Side-chain swaps in a minibinder against a Microbacterium DUF3515 family protein

The starting design was a helical minibinder of 91 residues, modelled with its second and third helices against a DUF3515 family protein from Microbacterium, possibly just one domain of it. Nothing was measured in the lab: all structures and outcomes were computed.

Target: MPFRRLAAAACVLTALVLSGCSSTVSLEPAKDANNPLCAEVTVRLPDAVAGQDRRWTDAQATGAWGDPTTVLLSCGVAVPGPTAELQCVTLEGIDWLVDPKQEPWMRMTTYGRDPAVQVFVDTTKVSADAVLANTGIVSGVQSIPKTSECIAPDAEPKGFVE

Starting binder: GEKERAEEILEKFKKLAEETEPEWEALGVVEVSEEERKELEETLEAFLQIALRDPDVSPDQVVLEIWKNIRDFRVSLEEGTEFLERFVARQ

In silico complex, binder last:
Amino acid sequence: MPFRRLAAAACVLTALVLSGCSSTVSLEPAKDANNPLCAEVTVRLPDAVAGQDRRWTDAQATGAWGDPTTVLLSCGVAVPGPTAELQCVTLEGIDWLVDPKQEPWMRMTTYGRDPAVQVFVDTTKVSADAVLANTGIVSGVQSIPKTSECIAPDAEPKGFVE
Amino acid sequence: GEKERAEEILEKFKKLAEETEPEWEALGVVEVSEEERKELEETLEAFLQIALRDPDVSPDQVVLEIWKNIRDFRVSLEEGTEFLERFVARQ
């Protein structure tokens, strides 16, 4: 009996720790990871995205989901300049430049926001649209002021719907 | 108000720190430069201010992010706790 209260408290905190400590994803922080606006992003990252459970990371301003990893997020990556080379997709008022060069992984970087947020998704396992539409990720990115936008975004969804 | 919420975060962090101390001991603490310490403290301050400002942000998430950042800088859990105690005292 004397250990019942300690056991209850330990179970709650232990469950959180066990979930986060099962396997840590080794990452490198982005160059601007210590930008205070990245804190707005990381505190809103979800416990799961597209059915993938969150994992611990060892780098500032990052998120990782899935075991093995299927979704990675970094805040503070290089802010992309204007480009005609990459497709721009808008979801929830957030412009994303889509780089498919590492298929089946797709790299998507916010446009017109400083710091920039990048998401890297294994599209054989998860829907890129489901990741980018996640309420926590959307809310976090929307906390970063928009200073420009894609020049000619299509009114129709592209790239992620299918 | 703000002091109560800051105290809640401090208490949750202390519990997490107690439970993770063996892992922290294994990881090893390093001496950080004045610049690195300021960088860490500014980051922790940002998380704490967001928590006070936005009631929809989970205290559990804030505590985990603070813990992760203290871990990333390899600073002791005791030093992290002292920072949070100073933050609470200012509220």

On the binder's second helix, Phe47 and Ile50 covered the target's helical face around Ala39, Glu40 and Val43. Binder Arg53 and Asp54 formed salt bridges with target Glu40 and Arg44. The third helix ran past the target's Arg54, Trp56 and Gln60.

The first candidate, Glu19→Asp, shortened a first-helix residue that only grazed target Leu13. The model saw about the same likelihood of binding. Asp19 had no stable contact, which suggested a peripheral position, and the starting design remained the parent sequence.

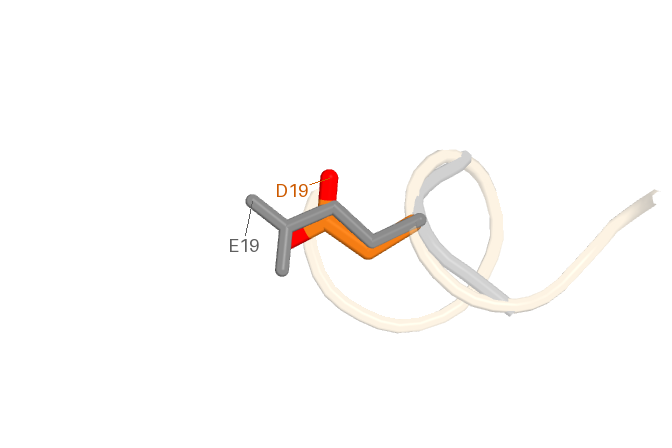
Glu19→Asp, with the old side chain gray and the new one orange; target residues, blue in these close-ups, are too distant to appear. Dashes in these pictures mark polar contacts in a single prediction; some don't hold up in repeat predictions, and the text doesn't count them.

Val62→Glu/Leu64→Phe altered the third helix, where the valine brushed target Val43 and the leucine lay against target Trp56. The pair was predicted to destabilize the complex. The model could not place this binder reliably. A charge beside the nonpolar Val43 may have been costly, though the swaps were not separated.

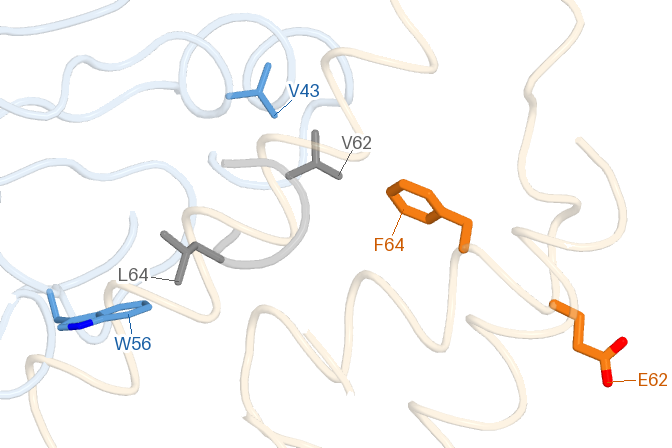
Val62→Glu/Leu64→Phe, shown with target Val43 and Trp56.

In Glu25→Lys/Phe47→Gln, the glutamate had no lasting target contact, while the phenylalanine covered target Ala39 and Val43. This candidate was less likely to bind, by the model, and its position on the target became uncertain. Putting a polar amide on that hydrophobic patch seemed the likelier cause.

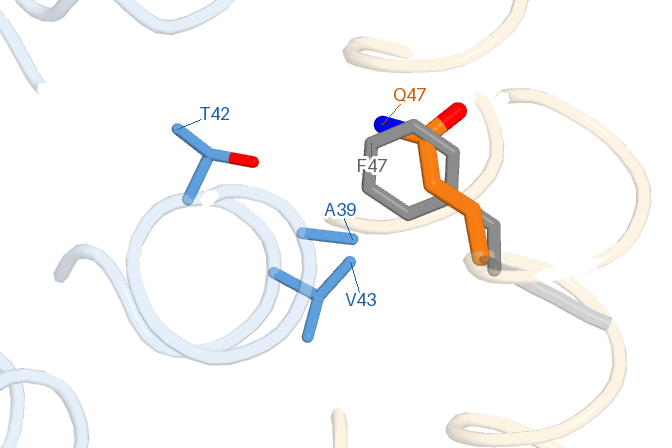
Phe47→Gln beside target Ala39, Thr42 and Val43.

Ile50→Ala/Gln61→Ala trimmed two side chains. The isoleucine had rested on target Ala39 and Glu40, and the glutamine had lightly touched target Val43, Leu45, Asp47 and Arg54. The prediction was a less stable complex, with no dependable binding arrangement. Either alanine may have left too little surface to meet the target.

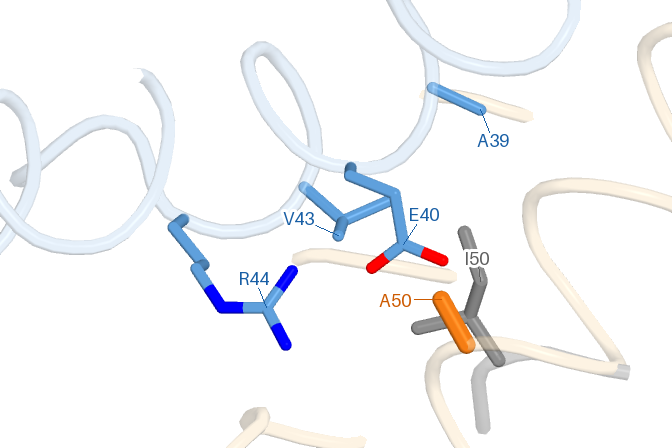
Ile50→Ala with target Ala39, Glu40, Val43 and Arg44.

Next came Phe47→Met/Phe73→Leu, replacing the ring on target Ala39 and Val43 and the ring on target Gln60. By the model, this candidate was far more likely to bind, and it became the parent sequence. Met47 held the same patch, while Leu73 only skimmed target Asn34 and Gln60. The binder shifted: Glu36 gained a backbone hydrogen bond to target Asn34, Glu42 reached target Pro36, and Arg71 bonded to the backbone of target Asp58, although the Arg53 salt bridge was lost. Slimmer hydrophobic side chains perhaps allowed better seating, but neither swap could be credited alone.

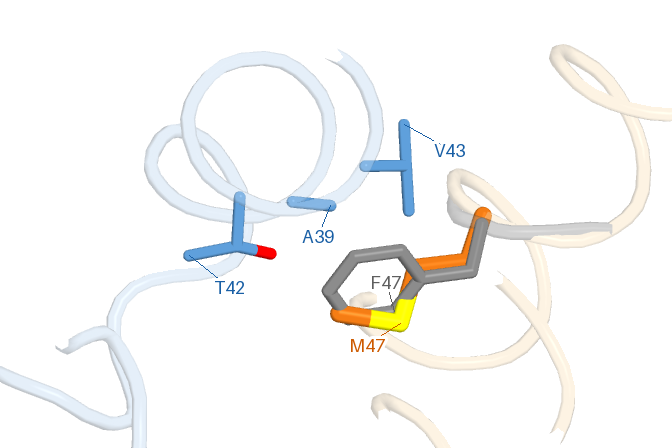
Phe47→Met against target Ala39, Thr42 and Val43.

Pro59→Leu/Leu64→Arg changed a third-helix proline with no steady target contact and the leucine on target Trp56. Together they were predicted to stabilize the complex, and both were carried forward. Leu59 also stayed off the target. Arg64 kept the Trp56 contact, as arginine often does with aromatic rings, despite approaching the like-charged target Arg54. The contacts did not clearly explain the gain.

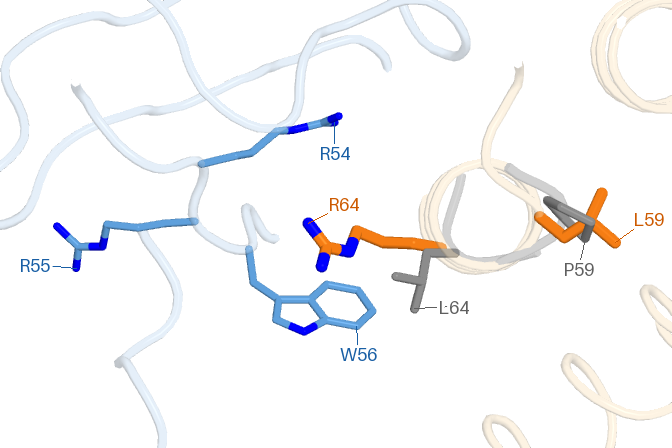
Pro59→Leu/Leu64→Arg, with target Arg54, Arg55 and Trp56.

In Asn69→Leu/Asp72→Leu, the asparagine had been hydrogen-bonded to target Gln60, and the aspartate had touched target Pro29 and Gln60. Modelled binding became less likely. Both leucines lay against Gln60, with Leu72 also reaching target Asp58 and Ala59, but the hydrogen bond was gone, as were the second helix's contacts with target Asn34 and Pro36. This polar loop probably preferred partners able to hydrogen-bond.

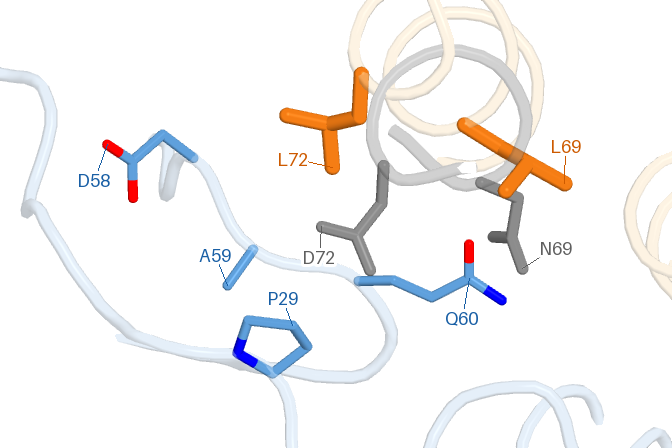
Asn69→Leu/Asp72→Leu near target Pro29, Asp58, Ala59 and Gln60.

Asp54→Leu concerned the binder loop residue that formed a salt bridge with target Arg44. It was predicted to destabilize the complex severely. Leu54 hardly reached the arginine and could not balance its charge. As a lone swap, it gave good grounds for inferring that the salt bridge was an anchor.

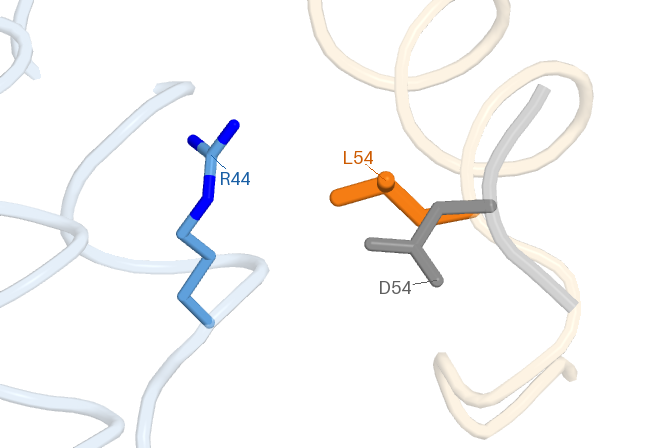
Asp54→Leu beside target Arg44.

Glu39→Ile/Met47→Tyr replaced the glutamate on target Pro36 and the methionine on target Ala39 and Val43. The model rated binding less likely. Ile39 met target Asn34, and Tyr47 kept the patch while adding a hydrogen bond to target Thr42. However, binder Glu36 lost its bond to Asn34 and binder Glu42 left Pro36. Either the branched chain or the ring may have nudged the helix out of place.

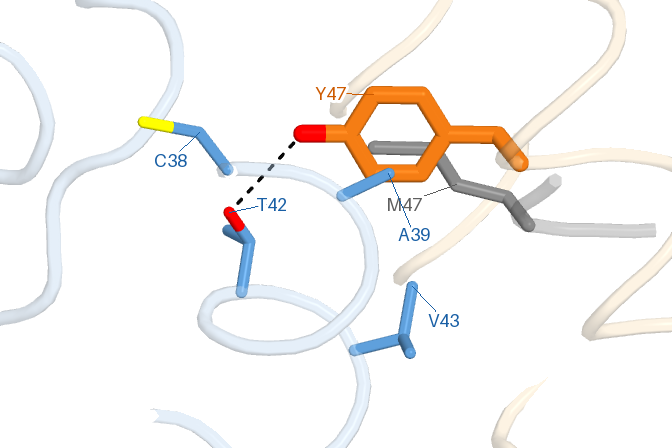
Met47→Tyr with target Cys38, Ala39, Thr42 and Val43.

Val63→Ala shortened a third-helix residue with no consistent target contact. Predicted stability was essentially unchanged, and the parent sequence stayed. Ala63 made no steady contact either, so the interface was probably indifferent to the swap.

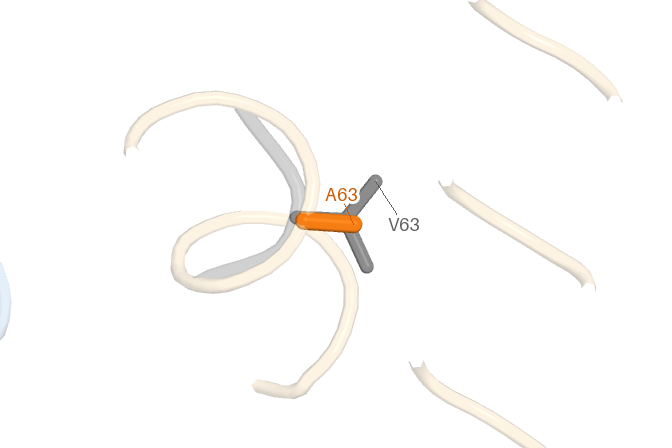
Val63→Ala, with no target residue near enough to draw.

Met47→His/Arg64→Leu changed the residues lying on target Ala39 and Val43 and on target Trp56. The candidate was much less likely to bind, by the model. His47 hydrogen-bonded to target Thr42 and kept Ala39 but let go of Val43, while Leu64 still met Trp56. Binder Glu39 also moved near the like-charged target Asp32. Since leucine had served at 64 in an earlier parent sequence, the polar histidine was the stronger suspect, though both could have contributed.

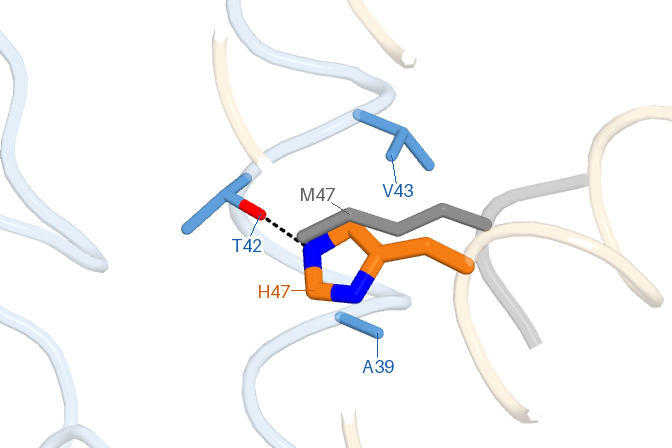
Met47→His beside target Ala39, Thr42 and Val43.

In Ile50→Lys/Arg71→Glu, the isoleucine had covered target Glu40 and Val43, and the arginine had bonded to the backbone of target Asp58. Strong destabilization was predicted, and no trustworthy placement emerged. Plausibly, lysine suited Val43 poorly and was repelled by target Arg44, or glutamate was repelled by Asp58.

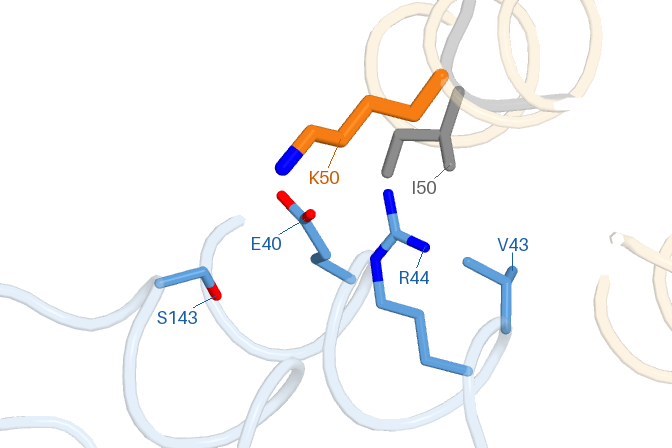
Ile50→Lys with target Glu40, Val43, Arg44 and Ser143.

Glu39→Gly removed the side chain resting on target Pro36. This was predicted to stabilize the complex, and the candidate became the parent sequence. Gly39 only brushed target Asn34 and Pro36, but neighbouring Leu40 gained a backbone hydrogen bond to Asn34. Binder Gln61 settled on target Val43 and binder Trp67 on target Trp56, while Lys68 and Arg71 each lost a bond to the target backbone. Although glycine usually weakens helices, here it probably made room for the backbone to approach.

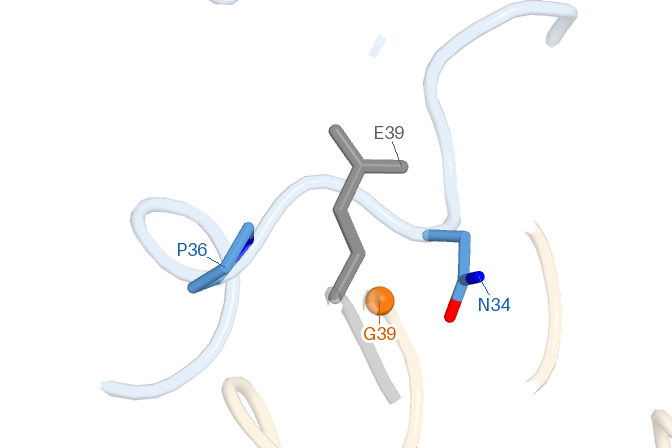
Glu39→Gly next to target Asn34 and Pro36.

Arg64→Phe replaced an arginine that by now formed a salt bridge with target Asp47, besides lying on target Trp56 near target Arg54. The candidate was about as likely to bind, by the model, so arginine stayed. Phe64 kept only the Trp56 contact. Losing the salt bridge may have been offset by relieving repulsion from Arg54. The result also pointed to Val62→Glu as the likelier problem in the earlier pair.

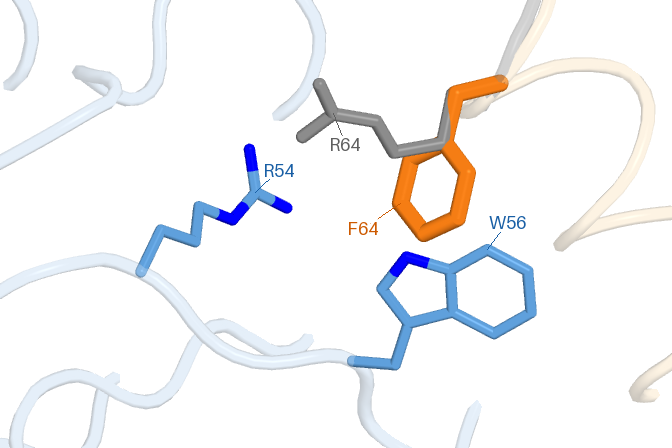
Arg64→Phe with target Arg54 and Trp56.

Glu42→Tyr/Asp72→Tyr changed the glutamate on target Pro36 and the aspartate that touched target Ala59 and Gln60 and bonded to the latter's backbone. Predicted stability fell sharply. Tyr42 scarcely met Pro36, Tyr72 touched Gln60 without the hydrogen bond, and binder Leu40 lost its bond to target Asn34. One or both rings were probably too bulky for close approach.

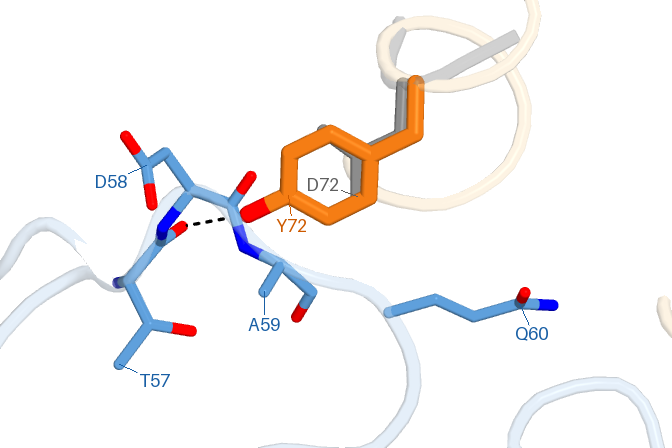
Asp72→Tyr near target Thr57, Asp58, Ala59 and Gln60.

Arg71→Tyr replaced a residue that now only grazed target Asp58. The model judged binding less likely. Tyr71 touched Asp58 just as lightly, while binder Lys68 changed backbone partners and binder Leu73 left target Gln60. Lost attraction to the acidic Asp58 was a possible reason, consistent with the earlier candidate carrying glutamate here.

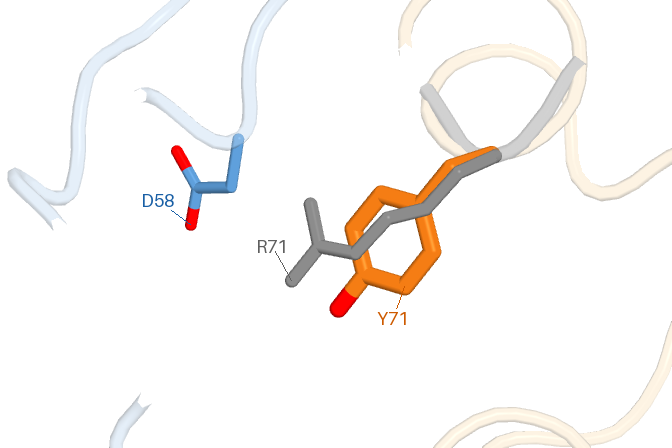
Arg71→Tyr beside target Asp58.

The best design combined Glu39→Gly/Phe47→Met/Pro59→Leu/Leu64→Arg/Phe73→Leu. It had a confidently modelled interface and was far more likely to bind, by the model, than the start.

Final binder: GEKERAEEILEKFKKLAEETEPEWEALGVVEVSEEERKGLEETLEAMLQIALRDPDVSLDQVVREIWKNIRDLRVSLEEGTEFLERFVARQ

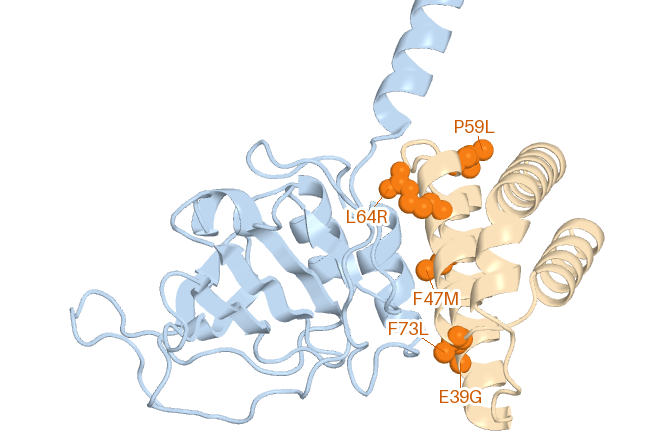
The final complex, with the target pale blue, the binder pale orange and side chains differing from the start as orange spheres.

For this target, the predictions favored hydrophobic cover over its Ala39 and Val43, supplied by binder Met47 and Ile50, with Val62 alongside. They favored an acid at binder 54 facing target Arg44, and glycine at binder 39, where the backbone approached target Asn34. Along the target's Asp58 to Gln60 stretch, they favored keeping binder Asn69, Arg71 and Asp72. Target Trp56 accepted either arginine or phenylalanine at binder 64, and binder positions 19 and 63 tolerated shortening.

The predictions argued against polar side chains at binder 47, a small or charged one at 50, a charge at 62, and bulky nonpolar or aromatic replacements at 42, 69 and 72, although all that evidence came from paired swaps. The clearest warnings, from single swaps, were against giving up the binder's Asp54 and Arg71.